Designing a nanobody against a Gilliamella DUF1364 protein

This site asks a binder to cover nonpolar surface while accommodating the polar groups scattered through it. The target, a DUF1364 domain-containing protein from Gilliamella, presents a cysteine-bearing loop with exposed backbone, alongside helices that mix leucines with glutamines and charged side chains. The binding effects described here, like the structures behind them, are computed rather than measured.

Target sequence: MMIKQVIYRNSKWLDAVKSIEYCVLCGCYCQTQPAHRNEGKGMGMKTDDCACAALCNQCHYQIDNGKELTREERRILLDKAIVLTIIQLARRGKIGVMKA

Starting nanobody (VHH): EVQLVESGGGLVEAGGSLRLSCVASGLPSSILLMAWFRQVPGQEREFVSHIVWLIGVTYYADSVKGRFTISRDNAKNAMYLQMNELKPDDTAVYYCAASTELGLGYGRGTEPDFWGQGTQVTVSS

Predicted complex (target, then binder):
């Protein structure tokens, strides 16, 4: 018996991320956008919707296109921003553990 | 061993300009923010500005926005604060700081991990 792996897609999760009114990287008050973790698995597919960070346009652009960033530095910075975003979602009551 | 050394402070007339420098040595690769704080004797340190070290994105306290500009020079491992249109209220000891944490800002969470010794800025009226 095989357990199927399904990429998590939830537009309500992305809406909750957009409701965070400041960028978790730079702290600016702004309309944040969900920035998906880019795994580079060679398929062009976005990662799970829960693996995204609330970023301003400038920080999102610099993570994607920063000339001085190595691939590893970019991944570490984005992963840390995703953790901070998840903490904010939980503190605001936007996510929680489902009842069995 | 982490060392942050500020320089460029001094006495300047109101309306004048100064440029502060912070040269860092021994910074761990885990540093995410560098920042300027200032302190008037008898008061708590006040956030001035920070830069997200790896990507160069900046953020400013409302009191200095439009007058101060933070920048970095990765080759020199240095951070700068260009201070224009200085006011007597800007008189303080200015500190360079570095943090391994991303903050929501200045009074919301994480304090910097490393501090410089400070440089005095005095603005005369």
């Amino acid at each position: 018996m095989m357990i199927k792996q399904v990429i998590y897609r939830n537009s309500k999760w992305l809406d909750a991320v957009k409701s965070i009114e400041y960028c978790v990287l730079c702290g600016c008050y702004c309309q944040t956008q969900p920035a998906h973790r880019n795994e580079g698995k060679g398929m062009g597919m976005k990662t799970d919707d829960c693996a995204c960070a609330a970023l301003c346009n400038q920080c999102h652009y610099q993570i994607d296109n920063g000339k001085e960033l190595t691939r590893e530095e970019r991944r570490i910075l984005l992963d840390k921003a995703i953790v901070l975003t998840i903490i904010q979602l939980a503190r605001r009551g936007k996510i929680g553990v489902m009842k069995a | 061993e982490v060392q942050l050394v500020e320089s460029g402070g001094g006495l300047v007339e109101a309306g004048g300009s100064l440029r502060l420098s912070c040269v860092a040595s021994g910074l761990p690769s885990s540093i995410l923010l560098m920042a300027w704080f200032r302190q008037v004797p008898g008061q708590e340190r006040e956030f001035v500005s920070h830069i997200v070290w790896l990507i160069g994105v900046t953020y400013y306290a409302d009191s200095v926005k439009g007058r101060f500009t933070i920048s970095r020079d990765n080759a020199k491992n240095a951070m700068y604060l260009q201070m224009n249109e200085l006011k007597p209220d800007d008189t303080a000891v200015y500190y360079c700081a570095a943090s391994t944490e991303l903050g929501l800002g200045y009074g919301r969470g994480t304090e910097p991990d490393f501090w410089g010794q400070g440089t005095q800025v005095t603005v005369s009226s």

Numbering is sequential along each chain and follows no antibody scheme. At the start, the binder's CDR2 makes most of the contacts. Its His50 donates or accepts a hydrogen bond at the backbone of target Cys26, while Val52, Leu54, Ile55, Val57 and Tyr59 spread across the loop and helices. Binder Leu32 in CDR1 meets target Lys80, Leu102 in CDR3 meets Leu25 and Leu84, and framework Arg72 forms a salt bridge with target Glu68. All mutations are in the binder, and each design is built from and compared with the parent sequence, meaning the best one so far.

Design 1. Y106R, in CDR3, has essentially no predicted effect on binding. Tyr106 only grazes target Cys26 and Gly27, and the arginine finds no lasting partner, so there is presumably little to lose. Elsewhere, binder Tyr59 reaches target Cys26 and binder Glu101 forms a salt bridge with target Lys80, without net benefit. The starting sequence remains the parent.

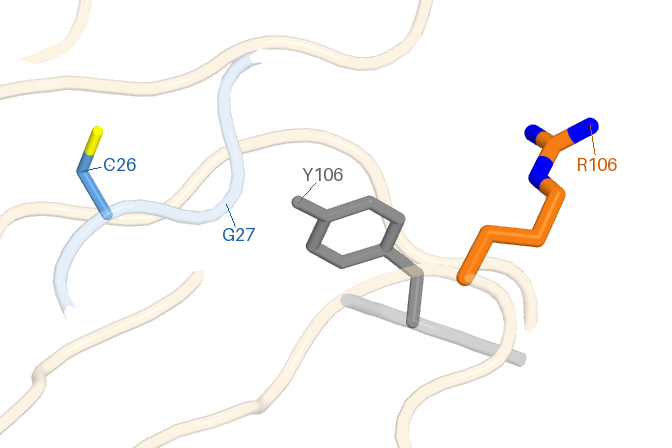
Y106R beside target Cys26 and Gly27, with the old side chain gray, the new one orange and target residues blue. Throughout, dashed lines are the polar contacts of just the one model drawn; the text follows the consensus of the predictions, so the two can differ.

Design 2. With V57I in CDR2 and L104F in CDR3, the result is a loss of predicted binding relative to the parent sequence. Val57 sits among target Cys26, Gln58, Cys59 and Gln62, whereas Leu104 has no regular partner. The variant cannot be placed reliably on the target. Isoleucine's extra carbon may crowd an enclosed position, but either mutation could be responsible, and neither is kept.

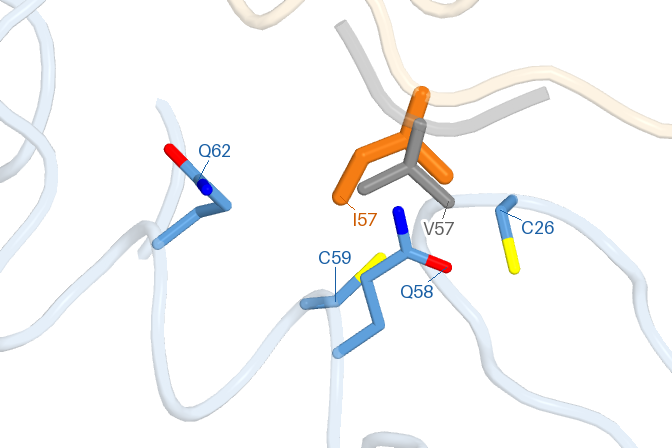
V57I with target Cys26, Gln58, Cys59 and Gln62.

Design 3. Under H50N and V52F, both in CDR2, the modelled interface becomes much weaker, and no dependable bound arrangement emerges. Both original residues engage target Cys26, His50 through its backbone hydrogen bond and Val52 through nonpolar contact. The shorter asparagine might not reach that backbone, and a phenyl ring might push the loop away. Their effects cannot be separated, and the pair is discarded.

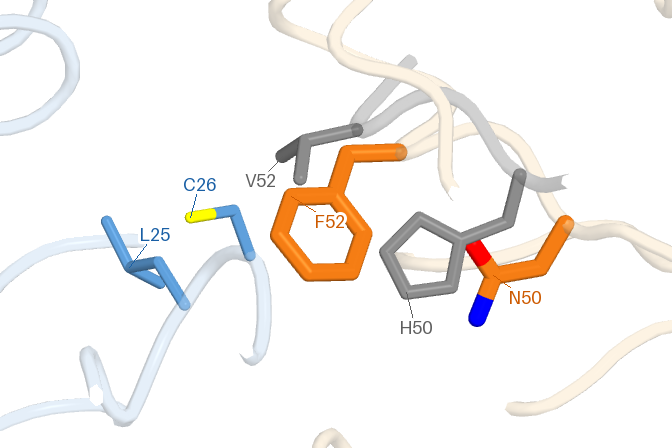
H50N and V52F next to target Leu25 and Cys26.

Design 4. L54F, in CDR2, is expected to make the binder inferior to the parent sequence. Leu54 rests against Glu73 and Leu77 on a target helix, but with phenylalanine the binding geometry is uncertain. Both side chains are hydrophobic, which suggests a problem of shape: a broad, rigid ring may not settle where branched leucine does. Leu54 stays.

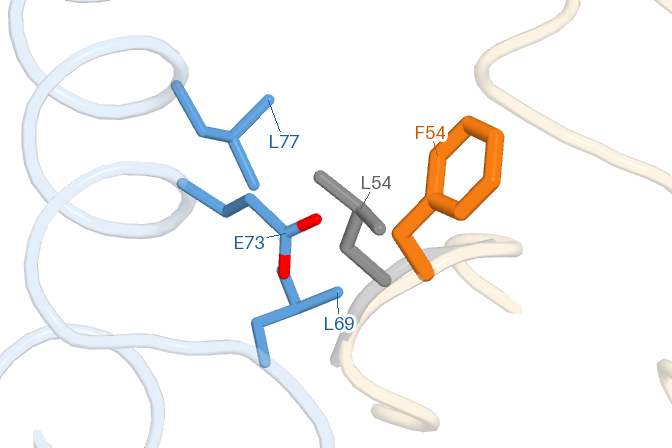
L54F near target Leu69, Glu73 and Leu77.

Design 5. Y59A, also in CDR2, is predicted to be unfavorable. Tyr59 lies over target Gly27 and Cys28, and the alanine variant has no well-defined position on the target. Glycine has no side chain, so a partner can approach its backbone closely. A lone methyl group is probably too short to cover that surface, and the mutation is dropped.

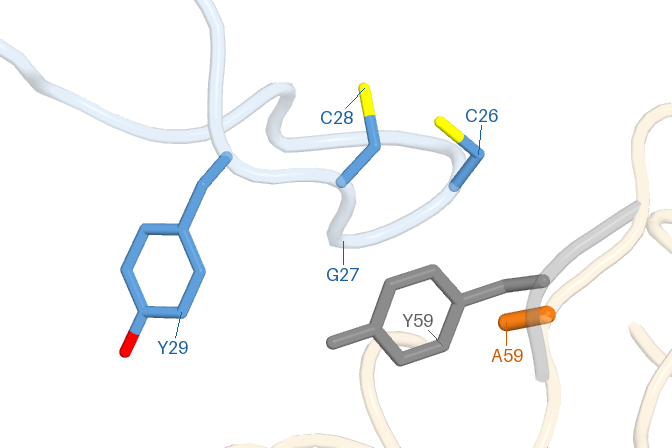
Y59A along the target loop from Cys26 to Tyr29.

Design 6. Combining L102F and Y106R in CDR3 gives a gain in predicted binding over the parent sequence. Phe102 keeps leucine's contacts with target Leu25 and Leu84 and adds Lys80, whose methylene chain can lie against a ring. Arg106 now leans on target Tyr29 and hydrogen-bonds to it, and the salt bridge from binder Glu101 to Lys80 appears again. Since Y106R alone is neutral, phenylalanine seems to make the difference, perhaps with help from the arginine. This design becomes the parent sequence.

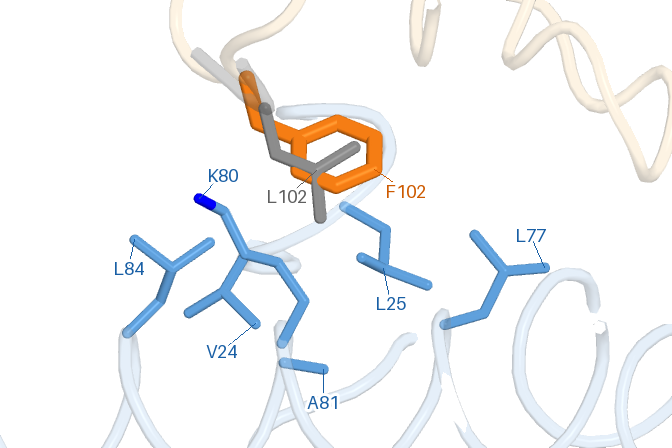
L102F among target Val24, Leu25, Leu77, Lys80, Ala81 and Leu84.

Design 7. Under E101N, in CDR3, the computed interface becomes weaker. Glu101 pairs with the positive charge of target Lys80, while the shorter, neutral asparagine holds no persistent contact. Binder Ile55 picks up target Leu77, but this apparently does not compensate for the lost salt bridge. Glu101 is retained.

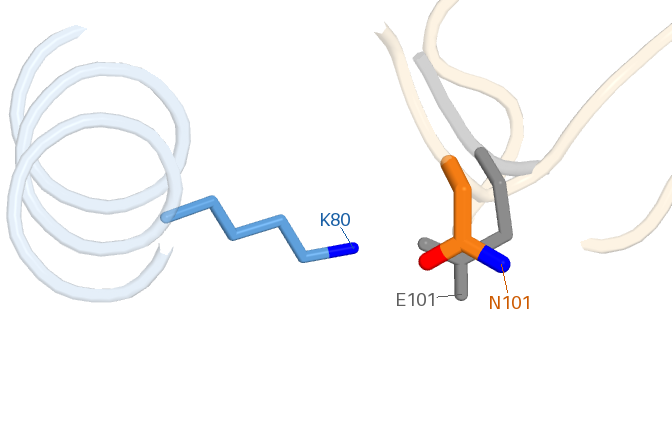
E101N beside target Lys80.

Design 8. V52R in CDR2 together with F102P in CDR3 is expected to leave the binder far inferior to the parent sequence. The variant's placement is too uncertain to read contacts from. Arginine brings length and charge to the spot where Val52 touches target Cys26. Proline constrains the backbone and removes the ring that spans target Leu25, Lys80 and Leu84. Either could be costly, and neither goes forward.

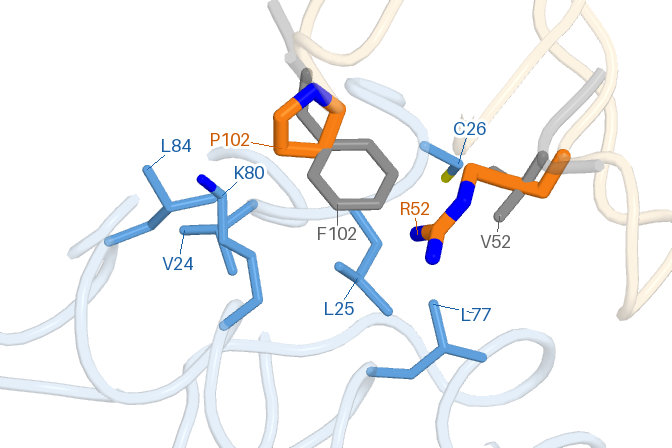
V52R and F102P, laid onto the parent's pose, with target Val24, Leu25, Cys26, Leu77, Lys80 and Leu84.

Design 9. E101S, in CDR3, is strongly unfavorable in the prediction, and the complex is no longer well determined. Like asparagine, serine lacks the charge and reach that let Glu101 pair with target Lys80. Those shared shortcomings suggest that polarity alone is insufficient here, although the contacts do not explain why serine fares so poorly. The parent sequence is unchanged.

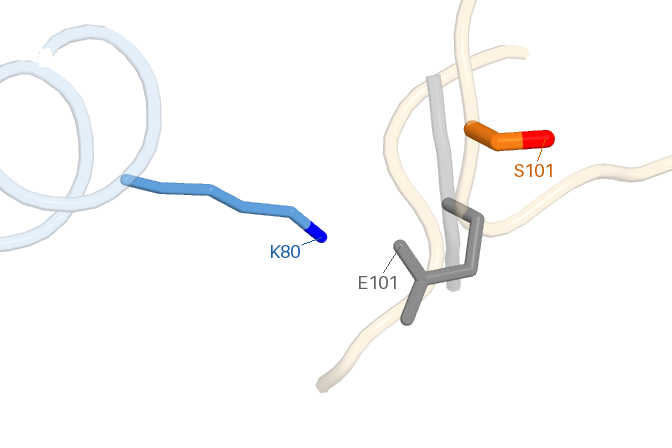
E101S beside target Lys80.

Design 10. For V57L, in CDR2, the result is a large loss of predicted binding. Valine fits among target Cys26, Gln58, Cys59 and Gln62, whereas the leucine variant yields no trustworthy complex. Leucine is longer and branches farther from the backbone, so it plausibly overfills the space. That reading also fits design 2, and this time no second mutation clouds it. Val57 stays.

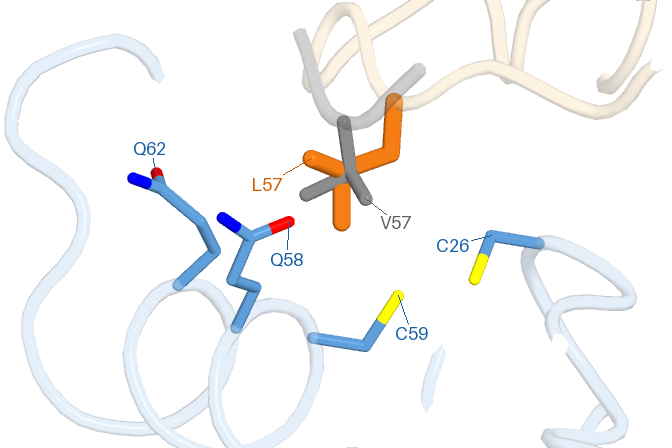
V57L with target Cys26, Gln58, Cys59 and Gln62.

Design 11. Under F102Y, in CDR3, the modelled interface becomes much weaker. Tyrosine still touches target Leu25 and Leu84 but loses Lys80, and binder Glu101 loses its salt bridge to that lysine. In CDR2, Leu54 trades target Leu77 for Leu69, while Ile55 gains Leu77. The only chemical difference is a hydroxyl, which may be hard to accommodate on this nonpolar patch and may shift the whole binder. Phe102 is kept.

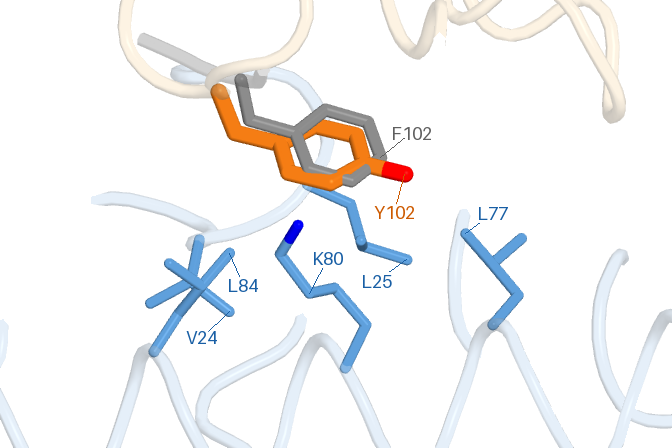
F102Y among target Val24, Leu25, Leu77, Lys80 and Leu84.

Design 12. I55V in CDR2 and R108K in CDR3 are expected to make the binder far inferior to the parent sequence, and its bound position is unresolved. Ile55 contacts target Cys59, Gln62 and Leu69, and valine offers one carbon less to fill that space. Arg108 rests on target Tyr22, and lysine keeps the charge but lacks the flat guanidinium group that suits aromatic neighbors. The loss cannot be assigned to one of these conservative mutations, and both are dropped.

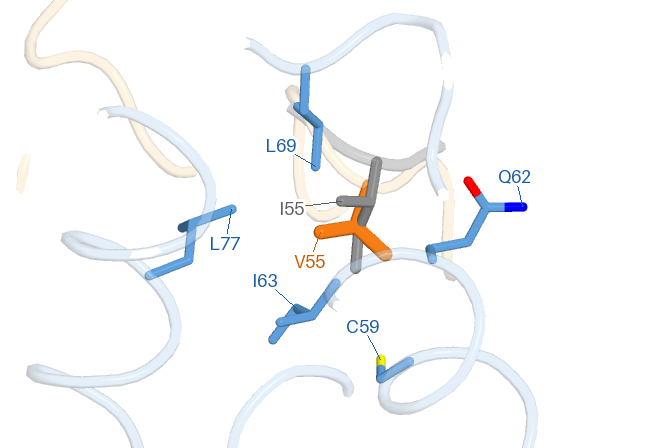
I55V near target Cys59, Gln62, Ile63, Leu69 and Leu77.

Design 13. E101N with F102L, adjacent in CDR3, is predicted to be strongly unfavorable, and the variant finds no convincing fit. In the parent sequence both positions engage target Lys80, Glu101 through charge and Phe102 through a ring that also covers Leu25 and Leu84. The loss exceeds that of E101N alone, suggesting that the ring contributes in its own right. Neither mutation is kept.

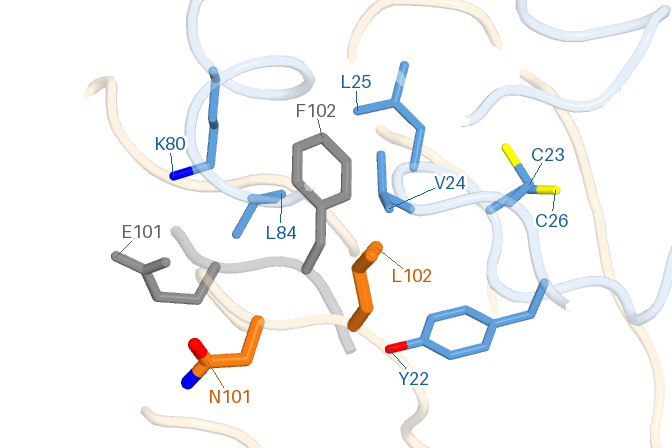
E101N and F102L with target residues Tyr22 to Cys26, Lys80 and Leu84.

Design 14. Pairing L33P in CDR1 with I55W in CDR2 gives a large loss of predicted binding, with no reliable model of the complex. Leu33 only brushes target Leu25, but proline could distort the binder's own backbone. Tryptophan may be too bulky for Ile55's place among target Cys59, Gln62 and Leu69. The cause remains ambiguous, and the parent sequence stands.

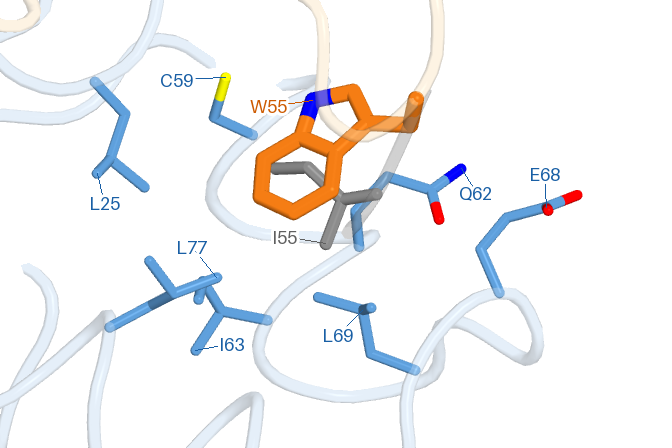
I55W near target Leu25, Cys59, Gln62, Ile63, Glu68, Leu69 and Leu77.

Design 15. Under Y59L, in CDR2, the computed interface becomes stronger. Leucine covers target Gly27 and Cys28 just as tyrosine does, so the contacts do not explain the gain. Taken with the alanine result, it suggests that this position needs a substantial nonpolar side chain but neither a ring nor a hydroxyl. Leu59 joins Phe102 and Arg106 in the new parent sequence.

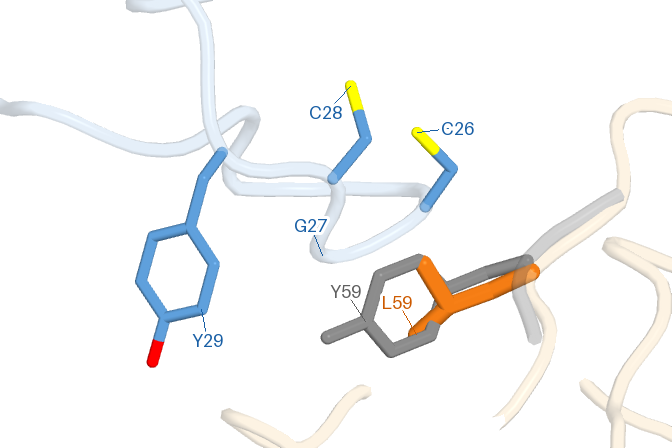
Y59L along the target loop from Cys26 to Tyr29.

Design 16. F102L, which restores the original CDR3 residue, is expected to make the binder inferior to the parent sequence. Leucine maintains contact with target Leu25 and Leu84 but does not reach Lys80. Because nothing else is mutated, this supports the inference from design 6: phenylalanine seems to extend across the patch better than leucine, without the hydroxyl that tyrosine brings. Phe102 stays.

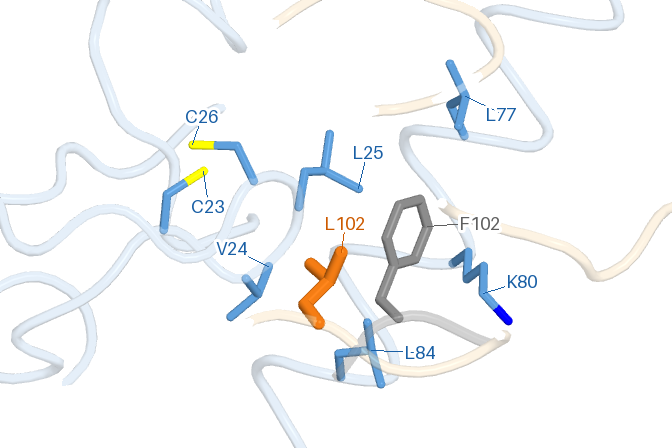
F102L with target residues Cys23 to Cys26, Leu77, Lys80 and Leu84.

Design 17. L32M in CDR1 with T110V in CDR3 is favorable in the prediction. Methionine lies against target Lys80, as leucine does, and neither threonine nor valine at position 110 touches the target consistently. Flexible methionine might follow the lysine chain more closely, or valine might influence the shape of CDR3. The contacts reveal no cause, and neither mutation can be credited alone. Both are carried forward.

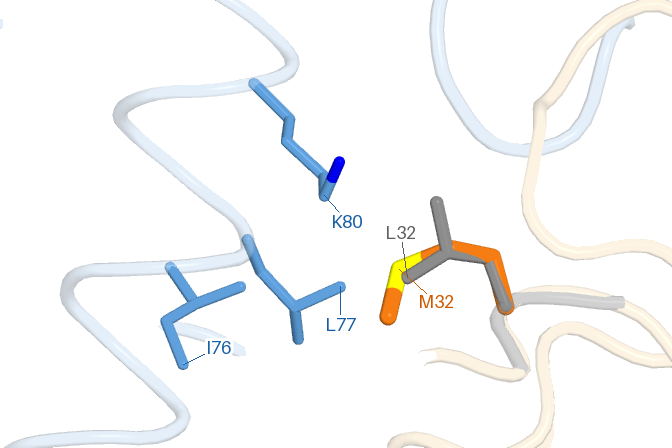
L32M beside target Ile76, Leu77 and Lys80.

Design 17 is the best overall, carrying L32M, Y59L, L102F, Y106R and T110V. Its interface is modelled with confidence, and its predicted binding is far better than that of the starting nanobody.

Final sequence: EVQLVESGGGLVEAGGSLRLSCVASGLPSSIMLMAWFRQVPGQEREFVSHIVWLIGVTLYADSVKGRFTISRDNAKNAMYLQMNELKPDDTAVYYCAASTEFGLGRGRGVEPDFWGQGTQVTVSS

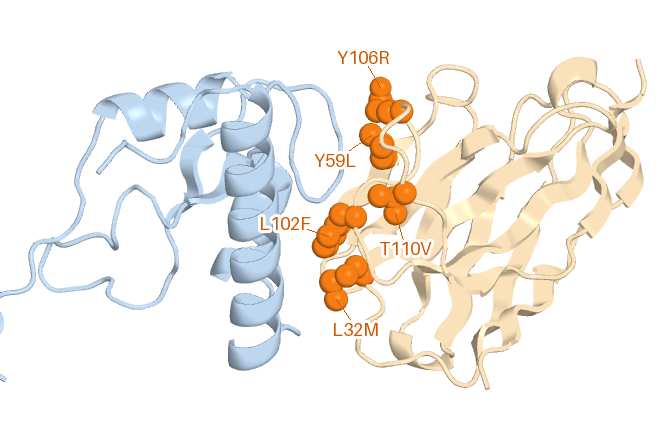
The whole final complex, with the target pale blue, the binder pale orange and side chains that differ from the start as orange spheres.

For this target, the predictions favor a closely fitted, largely aliphatic CDR2. Binder His50 hydrogen-bonds to the backbone of target Cys26, with Val52 alongside. Leu54 covers target Glu73 and Leu77, Ile55 meets Cys59, Gln62 and Leu69, and Val57 fits among Cys26, Gln58 and Cys59. Over target Gly27 and Cys28, leucine at binder position 59 is preferred to tyrosine, and tyrosine to alanine.

In CDR3, they favor phenylalanine at position 102, spanning target Leu25, Lys80 and Leu84, with binder Met32 also against the lysine. Glutamate at 101 is preferred to asparagine or serine, although its salt bridge is not among the final model's contacts. Arg106 rests on target Tyr29, but shows no predicted benefit by itself.

The mutations to avoid, by these predictions, are phenylalanine at 54, leucine at 57, alanine at 59, short neutral residues at 101, and tyrosine or leucine at 102. Positions 50, 52 and 55 are best left alone too, though that evidence comes only from paired mutations. Hydrophobicity alone does not appear to be enough here, because each side chain also needs the size and shape of the space it fills.